The target is UDP-N-acetylbacillosamine N-acetyltransferase from Fusobacterium perfoetens.

Target sequence: MDHDCVIADYTHISIGAHVAGTVNIGECTWIGAGAIVCNNLSICAECMIGAGALVLRNIIDSGTYIGVPAKLKE

Starting binder sequence: SSSALNAAAALSRLLLKMAEKIEEIVPEDEEDDERREERMEEIAEAFGERYSSVEEDILAGRISEERFEEALEEIDDVVEEIEARLH

None of these binders has been made or assayed, so every structure and outcome is a prediction.

The first design swaps Glu37Leu in the binder's second helix, and predicted affinity rises. Glu37 forms a salt bridge with the target's Arg57, whereas leucine lies against both that arginine and the target's Leu56. Arginine has a hydrocarbon stem beneath its charged tip, and covering this stem and the adjacent leucine is probably worth more than the ion pair. This design becomes the running best.

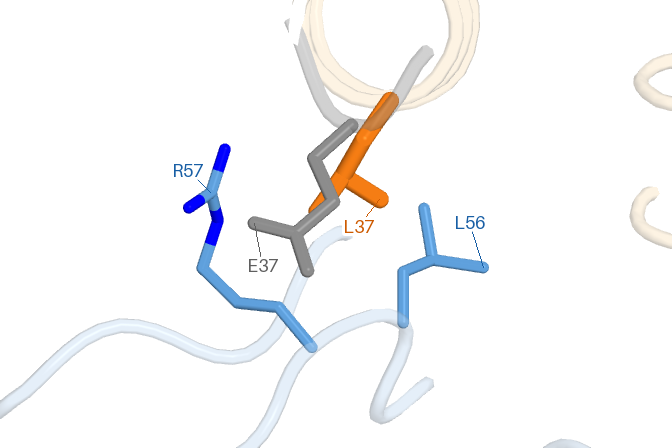
Glu37Leu beside the target's Leu56 and Arg57, with the old side chain gray, the new one orange and target residues blue. These views use one predicted model apiece and draw its polar contacts as dashes; the discussion ignores those that don't recur across predictions.

Glu41Gln, one turn along the same helix, gives a poorer predicted binder. Glutamine still rests on the target's Arg57 and also reaches its Pro69, but a neutral amide cannot keep the salt bridge. The binder's Leu37 loses touch with Arg57 too, suggesting that the acid helps hold the arginine in place. Glu41 stays.

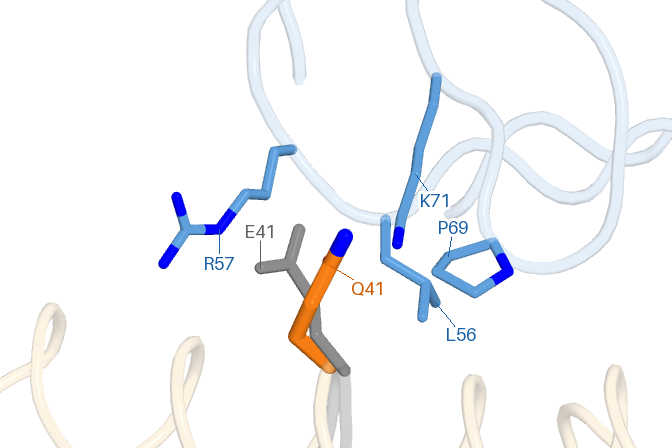
Glu41Gln with the target's Leu56, Arg57, Pro69 and Lys71.

With Leu11Tyr in the first helix, predicted affinity hardly moves. Leucine covers the target's Gly52, while tyrosine finds no lasting partner. Elsewhere the binder gains contact with the target's Gly34, Leu54 and Val68, but loses some with Ile15 and Ile36, along with the hydrogen bond from its own Ser12 to the target's Gly16. These changes may cancel, and the swap is not kept.

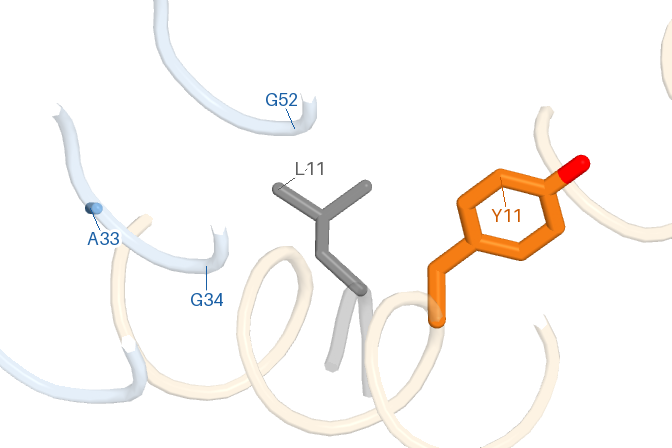
Leu11Tyr with the target's Ala33, Gly34 and Gly52.

Glu23Gln, farther along the first helix, is level with the running best by the score. The glutamate has no regular contact with the target, and the glutamine only grazes its Asn39, apparently too lightly to matter. The running best is unchanged.

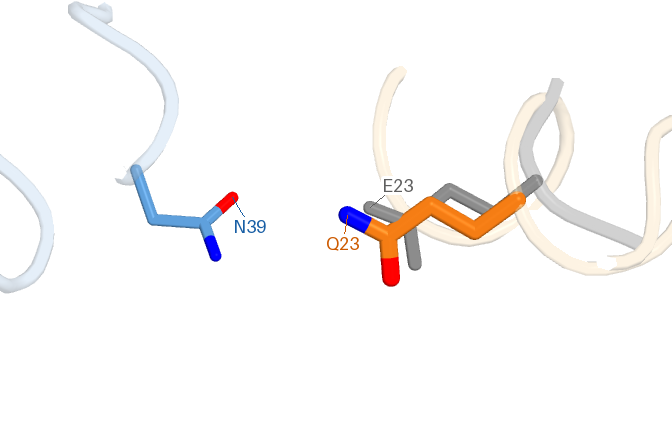
Glu23Gln near the target's Asn39.

Leu15Arg makes the binder far less likely to bind, by the model. Leu15, in the middle of the first helix, nestles against the target's Ile36 and Gly52. Arginine hydrogen-bonds to the Gly52 backbone and reaches Val68, but leaves Ile36. The binder picks up the target's Leu54 while its Ala8 and Ala44 lose their contacts. A charged group seems a costly replacement at this nonpolar spot, and leucine is retained.

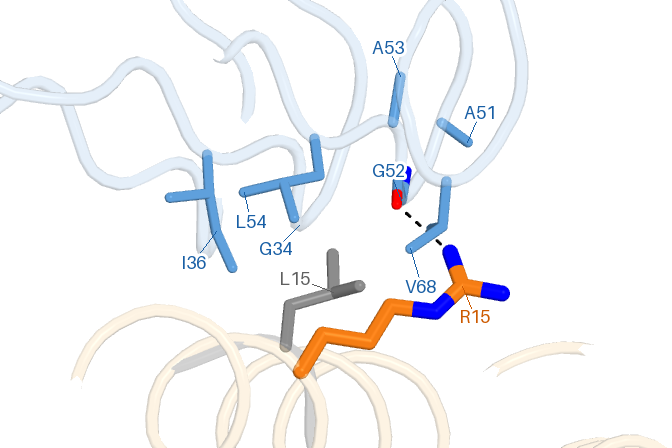
Leu15Arg among the target's Ile36, Gly52, Leu54 and Val68.

Leu5Ala/Ala8Met/Leu37Asp/Glu41Met is a much poorer predicted binder, with no reliable placement on the target. The first two swaps alter the binder's cover for the target's Ile15. The others remove the leucine beside the target's Leu56 and the acid at position 41 that pairs with Arg57. With both regions disturbed, no single swap can be blamed, and all are dropped.

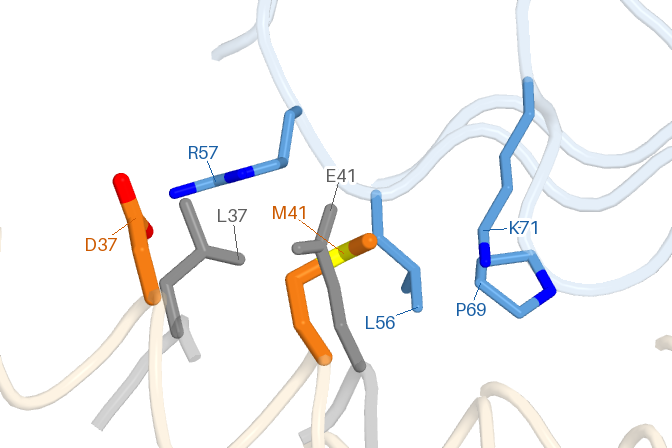
Leu37Asp and Glu41Met with the target's Leu56, Arg57, Pro69 and Lys71.

Under Leu15Asp/Leu16Ile/Glu41Gln/Glu45Gln, predicted affinity falls steeply, and the binder's position is again uncertain. The design puts a charge where Leu15 meets the target's Ile36, reshapes the side chain against its His18, and neutralizes the acids that pair with its Arg57 and Lys71. Glu41Gln is unfavorable alone, but the share of each swap here is unknown. None is adopted.

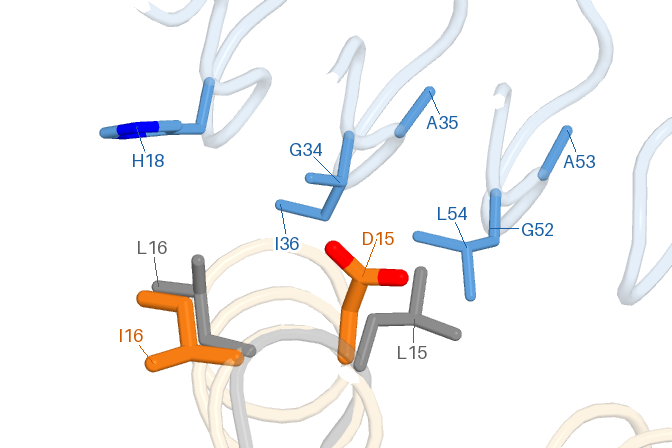
Leu15Asp and Leu16Ile, laid onto the earlier design's pose, near the target's His18, Ile36 and Gly52.

Ala19Leu is superior by the score. The small alanine in the first helix only brushes the target's Leu54, whereas leucine extends to make firm contact with its Cys38. The longer side chain probably fills vacant space, continuing the nonpolar stripe formed by the binder's Leu15 and Leu16. Leu19 joins Leu37 in the running best.

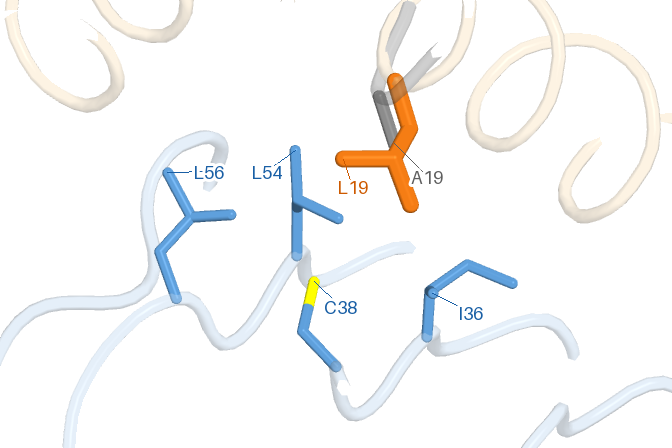
Ala19Leu with the target's Ile36, Cys38, Leu54 and Leu56.

Leu11Ser leaves the binder about as likely to bind, by the model. In the running best, Leu11 lies over the target's Ala51 and Gly52, while serine only skims Gly34 and Gly52. The binder's Ala8 and Ser12 settle against the target's Ala33 and Gly34, which may offset that loss and the separation of its Ala44 from the target's Pro69. The swap is set aside.

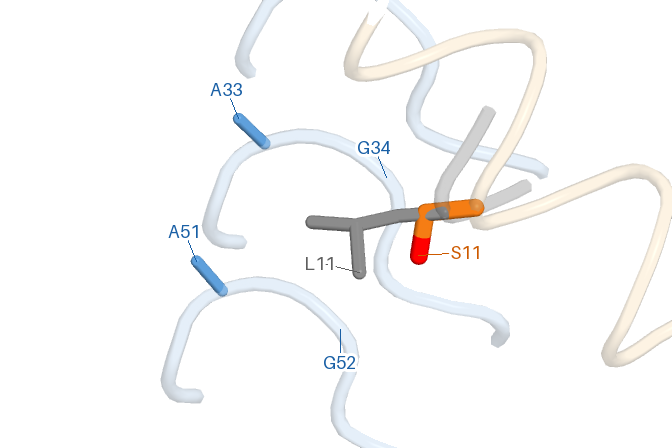
Leu11Ser with the target's Ala33, Gly34, Ala51 and Gly52.

Leu5Lys/Glu41Pro is far inferior by the score and yields no dependable binding arrangement. Lysine brings a charge to the position that covers the target's Ile15. Proline removes a salt bridge to the target's Arg57 and, lacking a backbone NH, may kink the second helix. Either could contribute, and both are discarded.

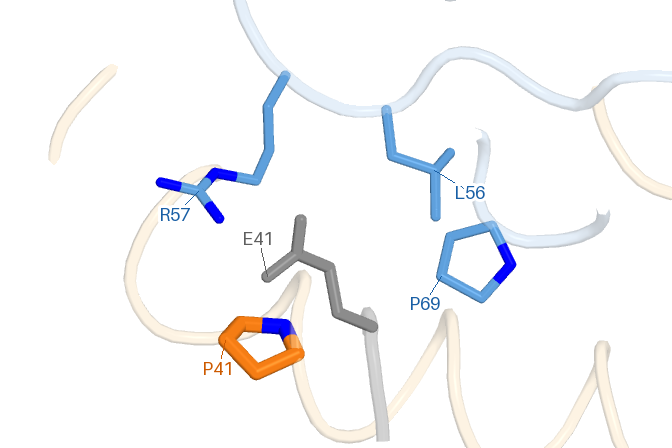
Glu41Pro with the target's Leu56, Arg57 and Pro69.

Predicted affinity drops sharply with Gly48Leu in the second helix. Glycine just touches the target's Val68, and leucine presses against it. That added nonpolar contact does not explain the loss. Possibly the helix passes too close to the target here to accommodate a large side chain. Gly48 remains.

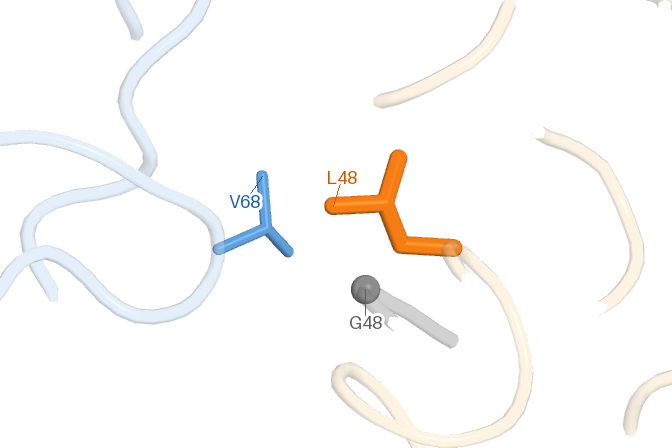
Gly48Leu beside the target's Val68.

Leu11Ala produces a far poorer predicted binder and is rejected. Alanine gives up leucine's contact with the target's Ala51 and Gly52, although the binder's Ser12 gains Gly34. Lost bulk cannot be the whole reason, since serine is tolerated, and tyrosine is tolerated without any lasting contact. The contacts leave the size of this penalty unexplained.

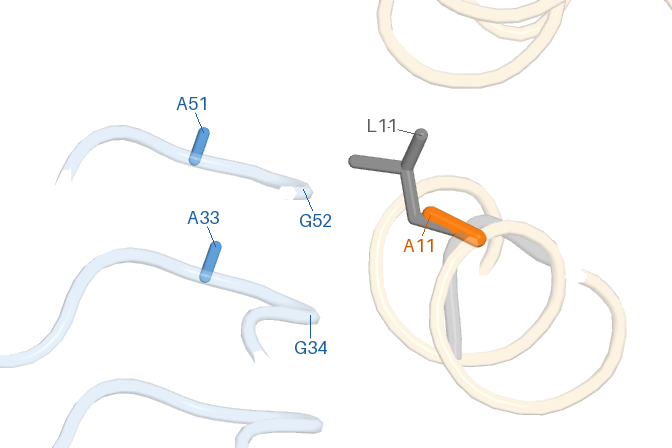
Leu11Ala with the target's Ala33, Gly34, Ala51 and Gly52.

After Glu34Arg in the second helix, the binder is less likely to bind, by the model. Glu34 forms a salt bridge with the target's Arg57, and the like-charged replacement has no stable partner. The binder's Ala8 gains the target's Ala33 while its Ala44 leaves Pro69. The lost ion pair may account for the decline in this setting, and the glutamate is kept.

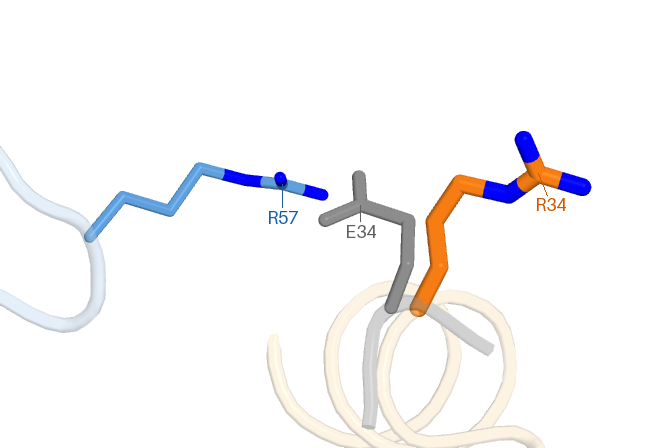
Glu34Arg near the target's Arg57.

Leu16Trp is inferior by the score. Both side chains sit against the target's His18 and Ile36, so the contacts offer no clear cause. The large, rigid indole reaches no new partner and may simply fit this surface less well than leucine, which stays.

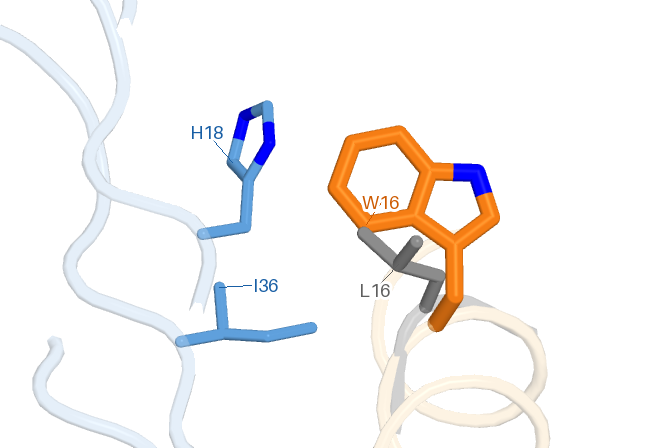
Leu16Trp with the target's His18 and Ile36.

Ala4Glu/Ala9Asn/Glu41Asp/Glu55Met gives a better predicted binder. In the first helix, Glu4 and Asn9 lightly touch the target's Ile15 and Gly16, respectively, where the alanines made no regular contact, and Ser12 gains the target's Gly34. In the second, the shorter Asp41 preserves both the contact and the salt bridge with the target's Arg57. Met55 lies against the target's Val68, which the glutamate only grazed. A nonpolar side chain plausibly suits that valine, but the credit cannot be divided. All four swaps enter the running best.

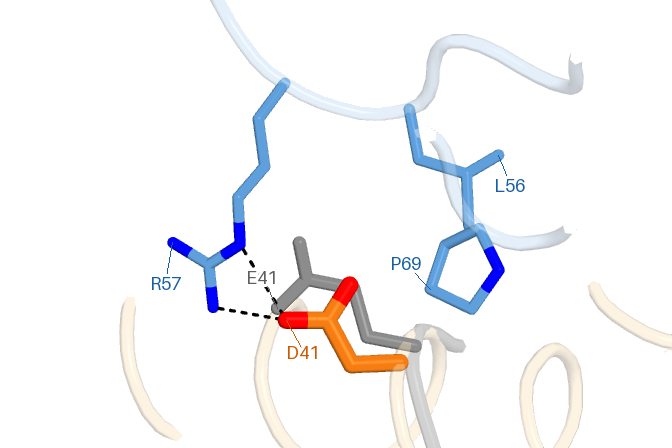
Glu41Asp with the target's Leu56, Arg57 and Pro69.

With Leu5Met/Ala8Val/Leu16Phe/Leu59Ile, predicted affinity falls. Met5 and Val8 still meet the target's Ile15, and Val8 adds Gly16. Phe16 keeps the target's His18 and Ile36, and Ile59 remains at the fringe of its Ala51. However, the binder's Ser12 loses both its hydrogen bond to the Gly16 backbone and its contact with Gly34. Larger neighbors may push it off the surface, though no one swap is isolated. The set is not carried forward.

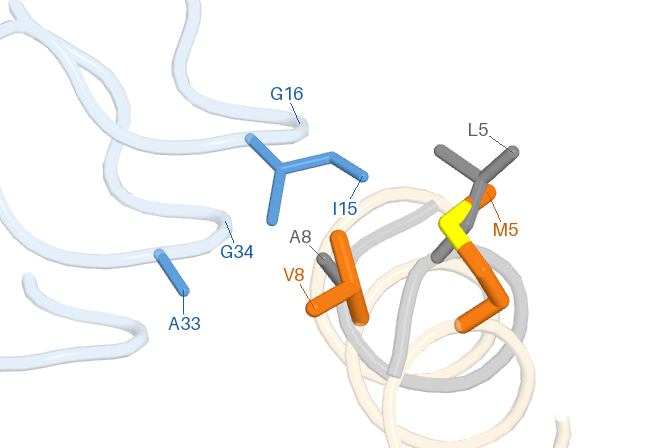
Leu5Met and Ala8Val with the target's Ile15, Gly16, Ala33 and Gly34.

Leu5Gln/Glu34Arg is neither a better nor a poorer predicted binder. Glutamine maintains leucine's contact with the target's Ile15, so position 5 need not be strictly nonpolar. Arg34 again forfeits the salt bridge with the target's Arg57, this time without a net penalty. Either Gln5 compensates or that bridge matters less in the current binder. The running best stands.

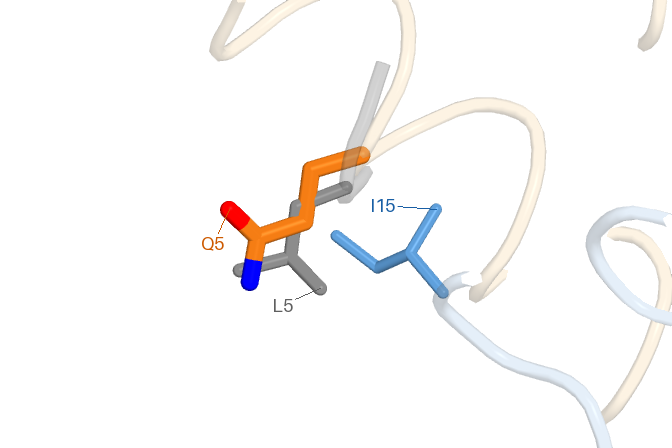
Leu5Gln beside the target's Ile15.

Leu11Ser/Glu23Gln is more likely to bind, by the model. Ser11 trades leucine's contact with the target's Gly52 for a place against Gly34 and a hydrogen bond to its backbone. Gln23 hydrogen-bonds to the target's Asn39, where glutamate had no partner. The binder's Leu59 closes onto the target's Ala51 and Gly52, perhaps taking over from Leu11, while Met55 leaves Val68. Each swap was neutral alone in an earlier binder, so the gain may depend on their pairing or on the intervening changes. Both pass into the running best.

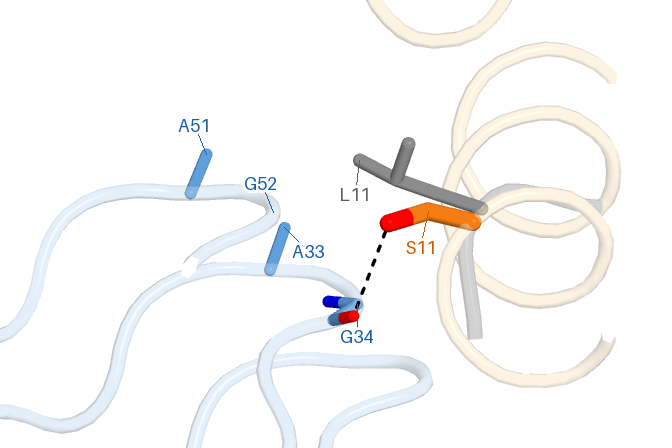
Leu11Ser in the two-swap design, with the target's Ala33, Gly34, Ala51 and Gly52.

Ala44Ser, in the second helix, leaves predicted affinity essentially unchanged. Serine rests on the target's Pro69 as alanine does, and its hydroxyl gains no hydrogen bond to the target. The binder's Glu34 loses its salt bridge with the target's Arg57 and Asp41 loses its close fit there, at no evident cost. Alanine is retained.

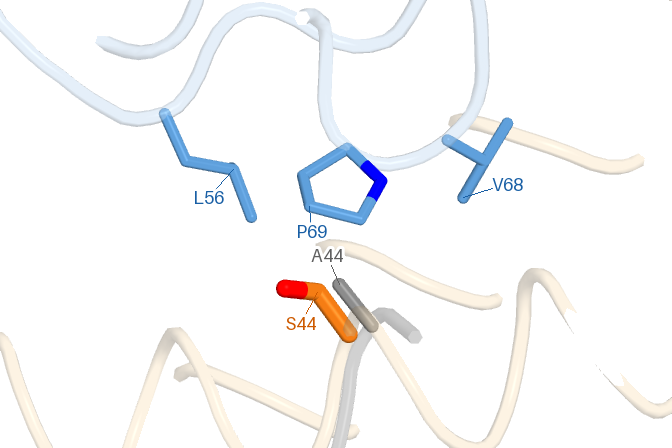
Ala44Ser with the target's Leu56, Val68 and Pro69.

The best design overall carries Ala4Glu/Ala9Asn/Leu11Ser/Ala19Leu/Glu23Gln/Glu37Leu/Glu41Asp/Glu55Met. It is a far better predicted binder than the starting sequence, and its interface is modelled with confidence.

Final binder sequence: SSSELNAANASSRLLLKMLEKIQEIVPEDEEDDERRLERMDEIAEAFGERYSSVMEDILAGRISEERFEEALEEIDDVVEEIEARLH

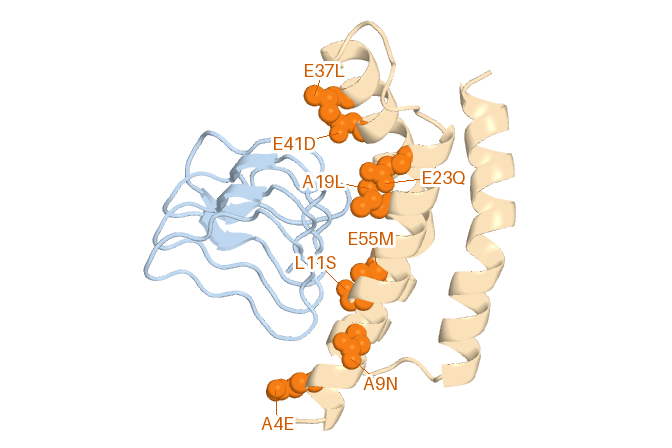
The whole final complex, with the target pale blue, the binder pale orange and side chains that differ from the start as orange spheres.

Against the loops of this target, the predictions favor a first helix with leucines at positions 15, 16 and 19, covering the target's Ile36, Gly52, His18 and Cys38. Small residues at binder positions 8 and 12 suit the close approach to the target's Ile15, Gly16, Ala33 and Gly34, with Ser12 bonding to the backbone. Position 5 can cover the target's Ile15 with leucine or, in the one combination tried, glutamine. Ser11 and Gln23 are favored together when they hydrogen-bond to the target's Gly34 and Asn39.

On the second helix, the predictions favor meeting the target's Arg57 with both a leucine at position 37 and an acid at 41, supported less consistently by Glu34. A small residue at binder position 44 sits on the target's Pro69, Glu45 pairs with its Lys71, and the nonpolar Met55 and Leu59 cover the region of its Ala51 and Gly52. The changes to avoid, as modelled, are a charge at binder position 15, an aromatic ring at 16, alanine at 11, loss of the acid at 41, and a bulky residue in place of Gly48.